# An antibody Fv against an Lrp/AsnC family regulator

The starting design was an antibody Fv seated mainly on loops of an Lrp/AsnC family transcriptional regulator from the Rhizobium/Agrobacterium group. All structures and outcomes here were predicted computationally and have not been tested by experiment.

Target sequence: MKPIFVQLRCAPGKTYEVADAIYKTELVSELYSTSGDWDLLLKIYLPEGEEIGKFVNEKIASIAGIERSLTTLTFTAF

Starting design: VH: QVQLKQSDAELVKPGASVKISCKASGYISRVNVSHWVKQKPEQGLDWIGYIYPANGWTKYNEKFKDKVTLTADKSSSTASMHLNSLTSEDSAVYFCKREVFELQYWGQGTTLTVSS VL: DILMTQSHKFMSTSVGDRVSITCKASQDIGDDLAWYQQKPGRSPKVLIYSASIRYTGVPDRFTGSGSGTDFTLTISNVQSEDLTDYFCQQSGINPLTFGVGTKLELK

Binder residues are marked HC (heavy chain) or LC (light chain) and numbered sequentially along each chain; unmarked residues belong to the target.

The interface centred on the target loop from Tyr45 to Glu50. HC Val33, HC Tyr50 and HC Tyr52 surrounded Pro47, while CDR-L3 hydrogen-bonded to the Gly49 backbone. Salt bridges joined HC Lys97 to Glu48, HC Lys59 to Glu50 and, on a second loop, HC Lys74 to Glu26. Each step was made from the best design so far, called the parent.

## Step 1: HC Tyr52→Gly, LC Ser91→Asp

The binder was changed by HC Tyr52→Gly and LC Ser91→Asp, and predicted binding was severely impaired. No reliable pose emerged. Glycine removed a ring that lay against Leu27 and Pro47, and aspartate may have repelled Glu48, but the effects were not separated.

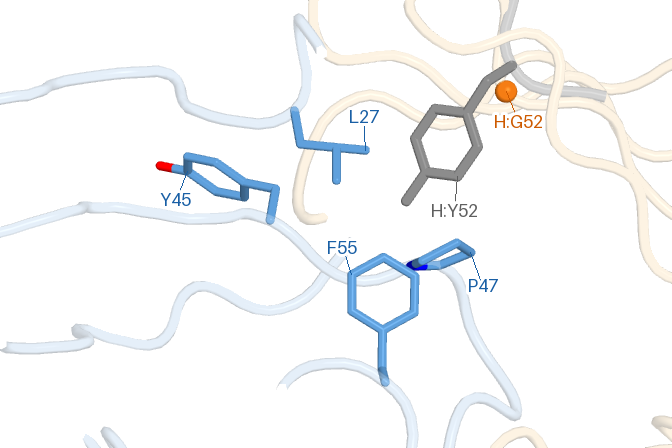
HC Tyr52→Gly overlaid on the parent pose near Leu27 and Pro47, with the old side chain gray, the new residue orange and the target blue. Dashes in these pictures mark polar contacts in a single prediction; only those that persist from model to model count as bonds in the text.

## Step 2: HC Tyr52→Ile, LC Gly92→Tyr

For this binder, HC Tyr52→Ile with LC Gly92→Tyr greatly hindered modelled binding. The variant could not be placed with confidence. LC Gly92 had only grazed Gly49 and Glu50, so a bulky ring may have crowded CDR-L3, although neither mutation was tested alone.

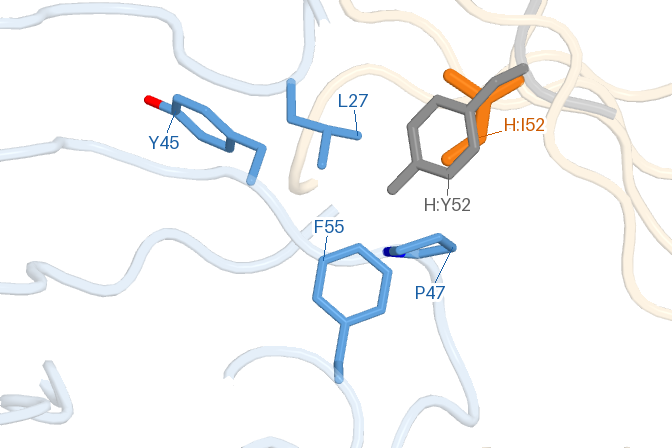
HC Tyr52→Ile overlaid on the parent pose near Leu27 and Pro47.

## Step 3: HC Tyr52→Asn, Asn55→Thr, Trp57→Leu

Were HC Tyr52→Asn, HC Asn55→Thr and HC Trp57→Leu adopted, the target would be expected to be held far more weakly. The pose became uncertain. These CDR-H2 residues had contacted Thr25, Leu27, Pro47 and Lys59, and losing two aromatic rings together perhaps removed too much surface.

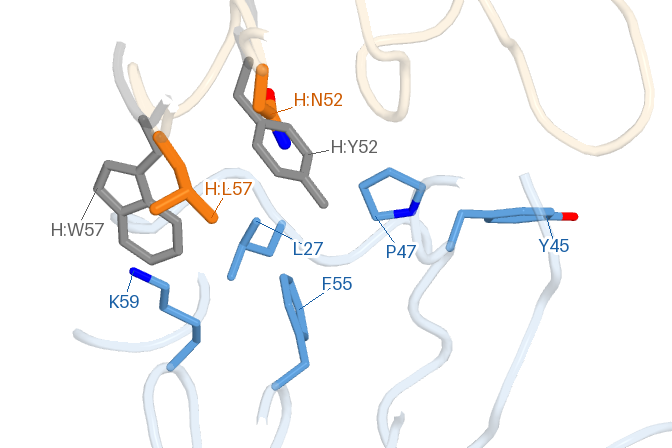
HC Tyr52→Asn and HC Trp57→Leu overlaid on the parent pose near Leu27, Pro47 and Lys59.

## Step 4: HC His35→Lys, Trp57→Gln, Glu102→Met

The model estimated that HC His35→Lys, HC Trp57→Gln and HC Glu102→Met sharply diminished binding. The histidine had brushed Pro47 and Glu48, the tryptophan had covered Leu27 and Lys59, and the glutamate had met Pro3 and Tyr45. With no dependable new pose, the cause remained unresolved.

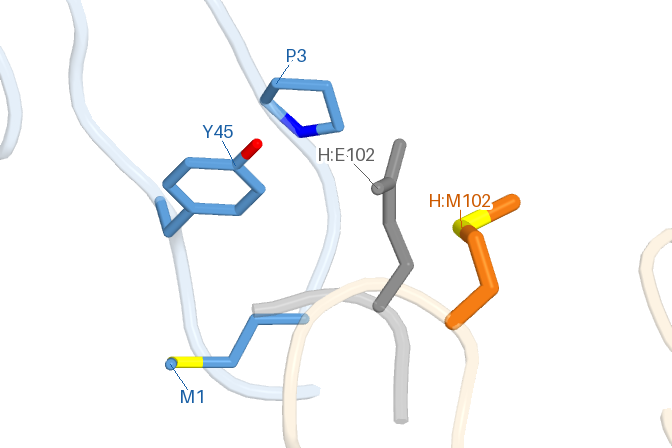
HC Glu102→Met overlaid on the parent pose near Met1, Pro3 and Tyr45.

## Step 5: LC Leu96→Arg

LC Leu96→Arg yielded a binder predicted to grip about as firmly as the parent. Arginine replaced packing against Glu48 with a salt bridge and a hydrogen bond to its backbone. Heavy-chain contacts also rearranged, possibly offsetting the gain, and the starting design remained the parent.

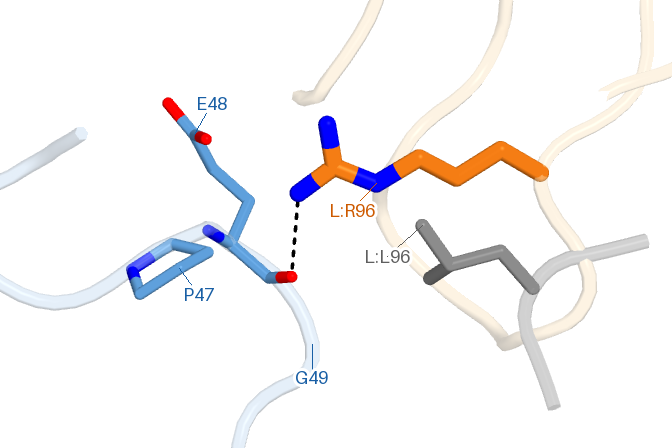
LC Leu96→Arg beside Pro47, Glu48 and Gly49.

## Step 6: LC Ile93→Lys

LC Ile93→Lys produced tighter predicted binding and was carried forward. Both residues only skimmed Gly49 from CDR-L3, but lysine also approached Glu51. No salt bridge formed, so longer-range attraction to this acidic stretch was a plausible explanation.

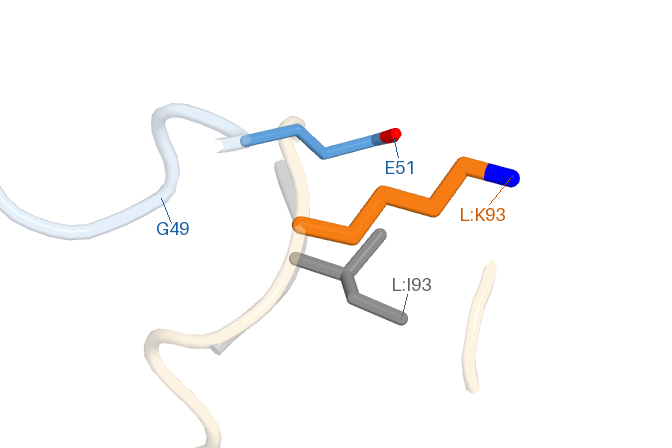
LC Ile93→Lys beside Gly49 and Glu51.

## Step 7: HC Arg30→Lys, LC Lys93→Ile

The binder received HC Arg30→Lys and LC Lys93→Ile, and a computed impairment followed. In CDR-H1, arginine had formed a salt bridge with Glu26, which lysine scarcely reached. The second mutation undid the preceding gain and could itself have explained the decline.

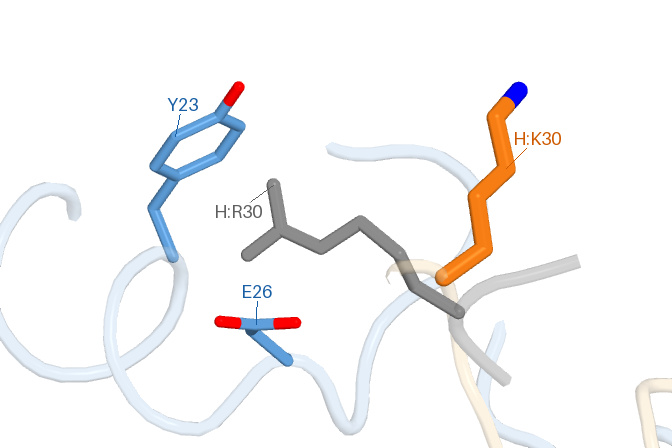
HC Arg30→Lys beside Tyr23 and Glu26.

## Step 8: HC Val31→Trp, LC Leu96→His

HC Val31→Trp with LC Leu96→His strongly hindered predicted binding, leaving no trustworthy pose. The small CDR-H1 valine had fitted against Ser29 and Tyr45, where tryptophan may have lacked room. Histidine could also have disturbed the packing against Glu48.

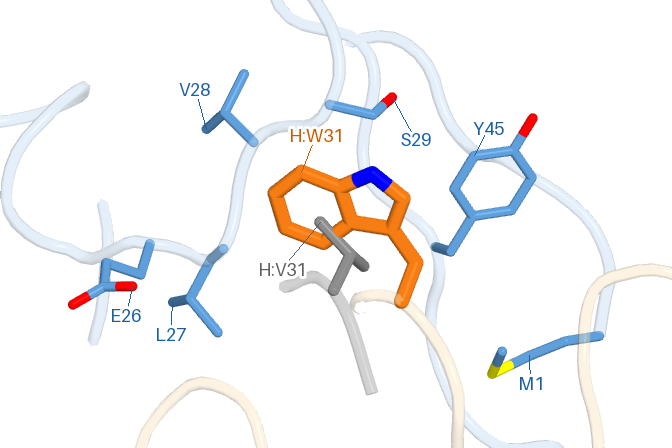
HC Val31→Trp near Leu27, Ser29 and Tyr45.

## Step 9: HC Lys97→Asn, LC Ser91→Tyr

With HC Lys97→Asn and LC Ser91→Tyr adopted, the predicted hold on the target would be far weaker. No convincing pose was found. Both original residues had met Glu48, so removing its charged CDR-H3 partner while adding bulk nearby probably spoiled its pocket.

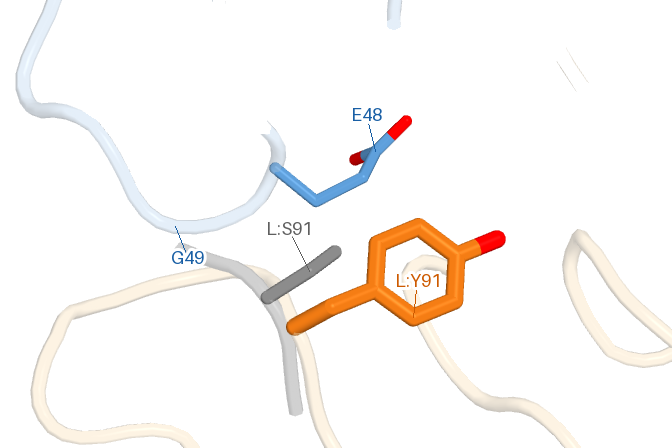
LC Ser91→Tyr beside Glu48 and Gly49.

## Step 10: HC Phe101→Glu, LC Ser91→Thr

The model estimated that HC Phe101→Glu and LC Ser91→Thr boosted binding, and both were kept. In CDR-H3, glutamate preserved the backbone hydrogen bond to Met1 and the contact with Tyr45. Threonine retained serine's contacts with Glu48 and Gly49, while LC Gln89 lost a hydrogen bond to Glu48. These contacts did not explain the improvement.

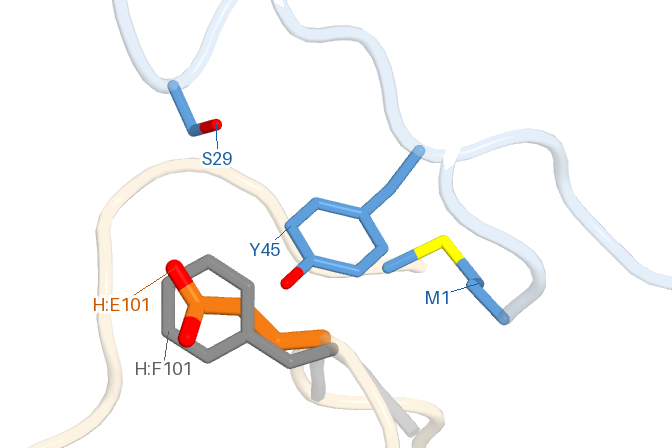
HC Phe101→Glu beside Met1, Ser29 and Tyr45.

## Step 11: HC Tyr52→Ile, Ala54→Asn

HC Tyr52→Ile and HC Ala54→Asn yielded a firmer predicted grip and a new parent. Isoleucine kept Leu27 but released Pro47, while asparagine lay against Glu26 as alanine had. The same isoleucine had appeared in step 2, suggesting that the earlier loss depended on LC Gly92→Tyr or on the different background.

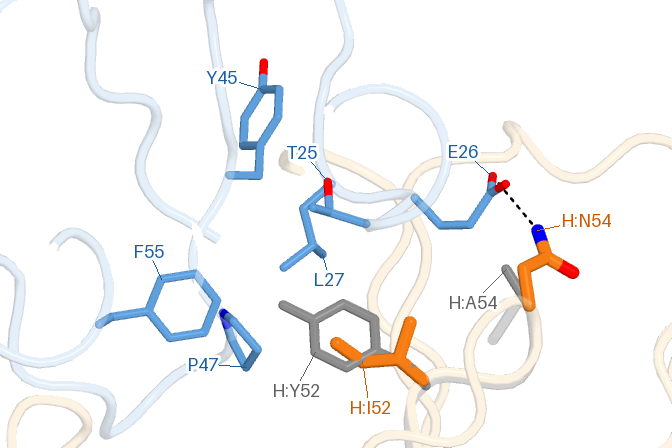
HC Tyr52→Ile and HC Ala54→Asn near Glu26, Leu27 and Pro47.

## Step 12: HC Arg30→Asn, Glu101→Leu

HC Arg30→Asn and HC Glu101→Leu produced much looser modelled binding than the parent's. Asparagine gave up arginine's salt bridge to Glu26 and its hydrogen bonds to the Tyr23 and Val28 backbones. Leucine still touched Tyr45 but lost the backbone bond to Met1. Either change might have contributed.

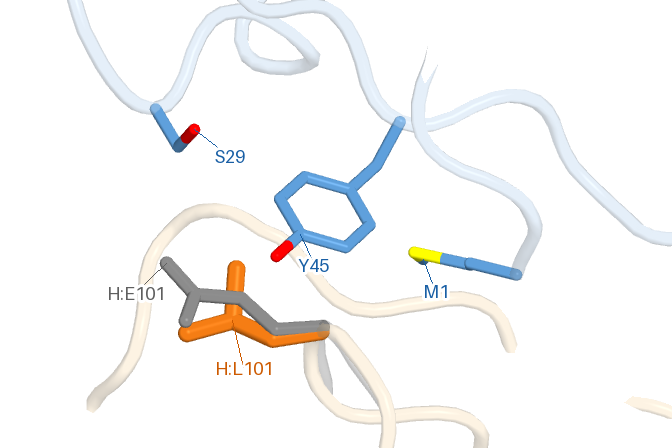
HC Glu101→Leu beside Met1, Ser29 and Tyr45.

## Step 13: HC Asn55→Ile, Glu101→Gln

The parent was altered by HC Asn55→Ile and HC Glu101→Gln, and predicted binding suffered. Isoleucine rested against Thr25 but could not supply asparagine's hydrogen bond to its backbone. Glutamine kept glutamate's contacts, so the missing bond, the missing charge or both may have mattered.

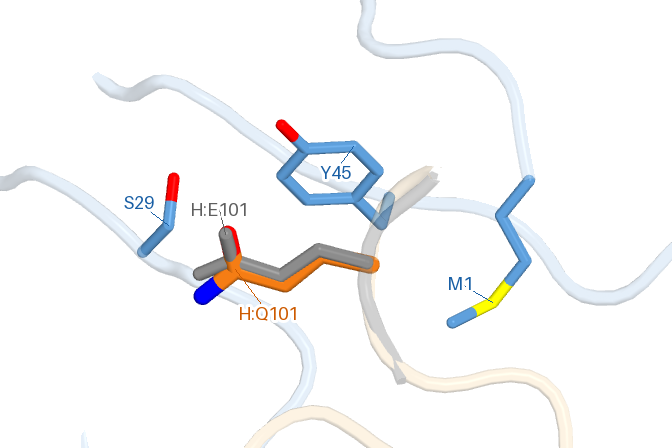
HC Glu101→Gln beside Met1, Ser29 and Tyr45.

## Step 14: HC Ile52→Gly, LC Asp31→Phe

For this binder, HC Ile52→Gly with LC Asp31→Phe was computed to be roughly neutral and was not retained. Glycine abandoned Leu27, and LC Asn94 lost its hydrogen bond to Glu50. The CDR-L1 position made no lasting contact before or after. A side chain at HC 52 thus appeared dispensable in this setting.

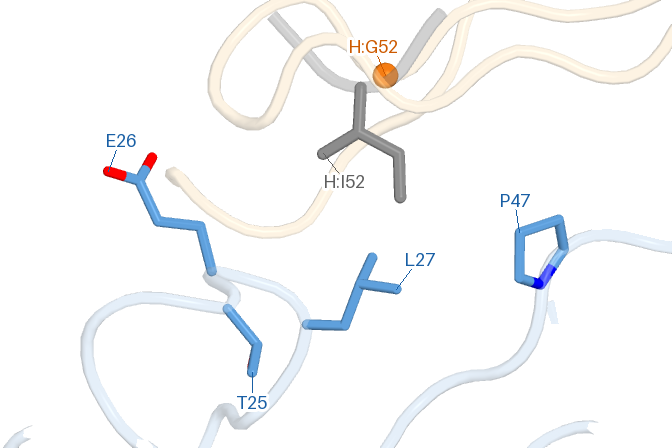
HC Ile52→Gly near Leu27 and Pro47.

## Step 15: HC Arg30→Lys, HC Trp57→Asp, LC Asn94→Leu

With HC Arg30→Lys, HC Trp57→Asp and LC Asn94→Leu in place, the target was predicted to be held more tightly, and all three were carried forward. Aspartate traded tryptophan's packing against Thr25, Phe55 and Lys59 for a salt bridge to that target lysine. Leucine gave up side-chain hydrogen bonds but kept the backbone bond to Gly49 and lay against Glu50. Together these exchanges apparently outweighed any cost of HC Lys30 losing steady contact.

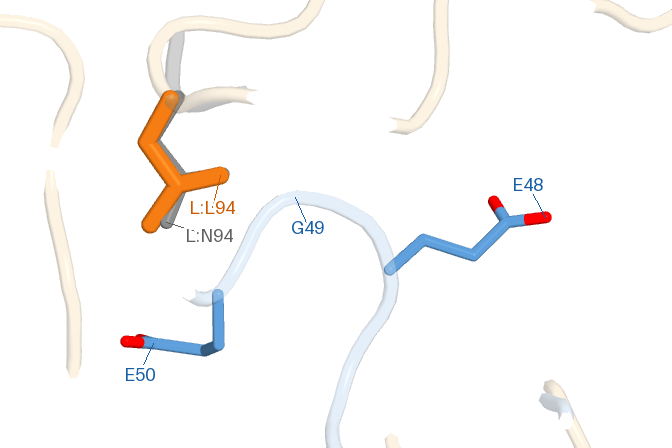
LC Asn94→Leu beside Glu48, Gly49 and Glu50.

## Step 16: HC Lys97→Ser, Glu102→Ile

The model estimated that HC Lys97→Ser and HC Glu102→Ile greatly diminished binding. Serine lost the salt bridge to Glu48, and isoleucine lost glutamate's hydrogen bond and packing with Tyr45. HC Leu103 now met Glu48, but other contacts with Tyr45 and Leu27 disappeared, suggesting that the disturbance spread beyond CDR-H3.

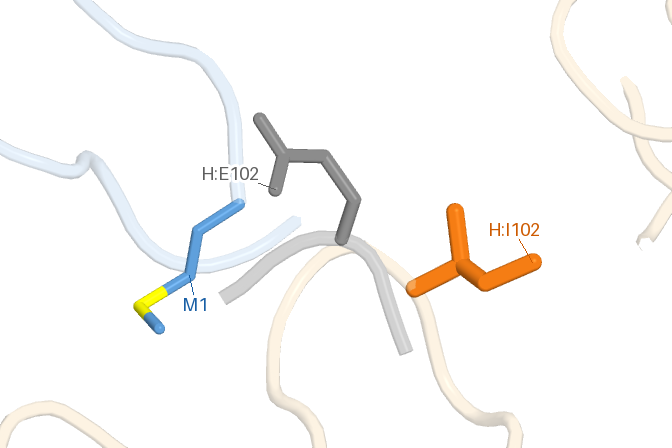
HC Glu102→Ile near Met1, with the parent overlaid on the new pose.

## Step 17: LC Gly92→Arg, Leu94→Ile

LC Gly92→Arg and LC Leu94→Ile yielded about the same predicted grip, so the parent stood. Arginine, like glycine, only brushed Gly49. Isoleucine reproduced leucine's contacts with Gly49 and Glu50, as was reasonable for a similarly sized nonpolar residue.

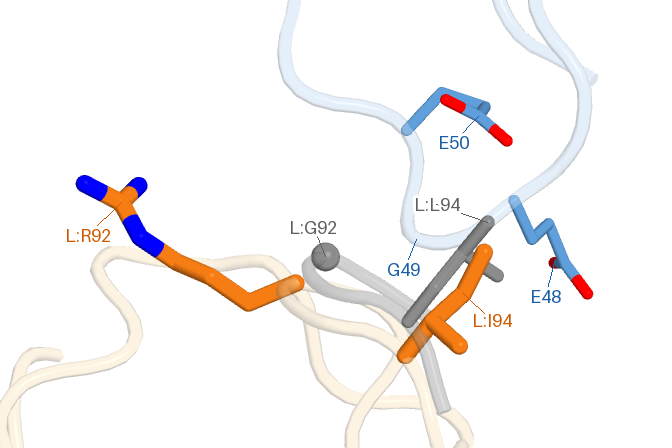
LC Leu94→Ile and LC Gly92→Arg beside Glu48, Gly49 and Glu50.

## Step 18: HC Asp57→Gln, Glu101→Tyr

HC Asp57→Gln and HC Glu101→Tyr produced looser computed binding. Neutral glutamine lost the salt bridge to target Lys59, while tyrosine maintained the contacts with Met1 and Tyr45. HC Lys74 also lost its salt bridge to Glu26, and LC Leu94 its packing against Glu50. Poorer charge pairing was a likely contributor.

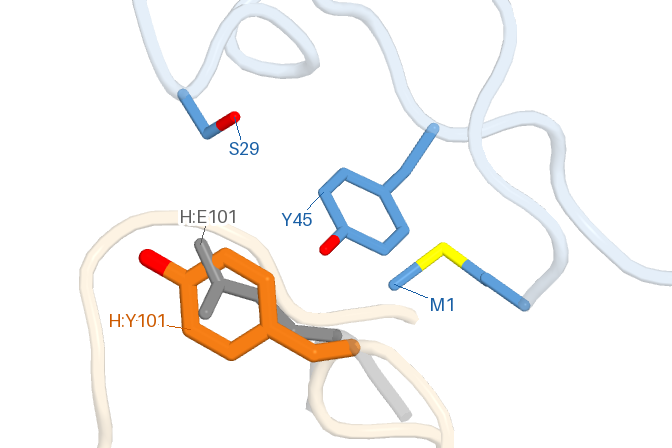
HC Glu101→Tyr beside Met1, Ser29 and Tyr45.

## The resulting design

The best design came from step 15. Its interface was confidently modelled, and it was predicted to bind far better than the start. It carried HC Arg30→Lys, HC Tyr52→Ile, HC Ala54→Asn, HC Trp57→Asp, HC Phe101→Glu, LC Ser91→Thr, LC Ile93→Lys and LC Asn94→Leu.

Final sequence: VH: QVQLKQSDAELVKPGASVKISCKASGYISKVNVSHWVKQKPEQGLDWIGYIIPNNGDTKYNEKFKDKVTLTADKSSSTASMHLNSLTSEDSAVYFCKREVEELQYWGQGTTLTVSS VL: DILMTQSHKFMSTSVGDRVSITCKASQDIGDDLAWYQQKPGRSPKVLIYSASIRYTGVPDRFTGSGSGTDFTLTISNVQSEDLTDYFCQQTGKLPLTFGVGTKLELK

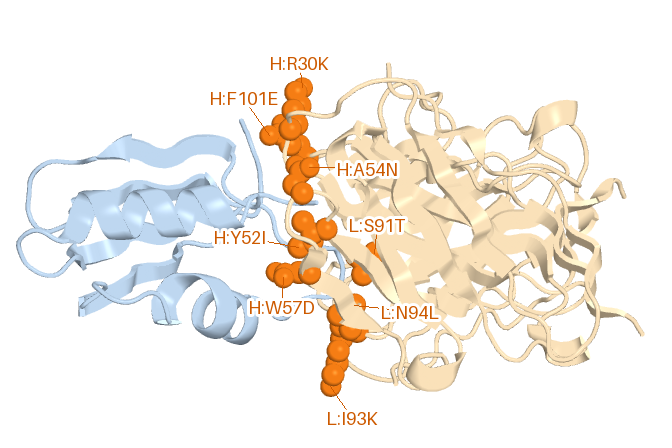
The final complex, with the target pale blue, the binder pale orange and the mutated side chains as orange spheres.

## What the target wanted

The predictions favored complementary charges: lysines at HC 97, HC 59 and HC 74 facing Glu48, Glu50 and Glu26, and aspartates at HC 57 and LC 31 facing target Lys59 and Lys2. Lysine at LC 93, near Glu51, was the only gain traced to a single mutation. An extra salt bridge from LC 96 brought no net benefit.

For packing, the favored design used aliphatic residues at HC 31, HC 33, LC 94 and LC 96, a compact threonine at LC 91, and HC Tyr50 against Pro47. Hydrogen bonds tied HC Asn55 to Thr25, CDR-L3 to Gly49, and the glutamates at HC 99, HC 101 and HC 102 to Met1, Tyr45 or Glu48. Aromatic rings were not required at HC 52, HC 57 or HC 101.

The predictions disfavored variants that replaced HC Lys97, HC Asn55, HC Glu101 or HC Glu102, put tryptophan at HC 31, or put aspartate or tyrosine at LC 91. Each of these mutations came with others, so its individual cost remained an inference.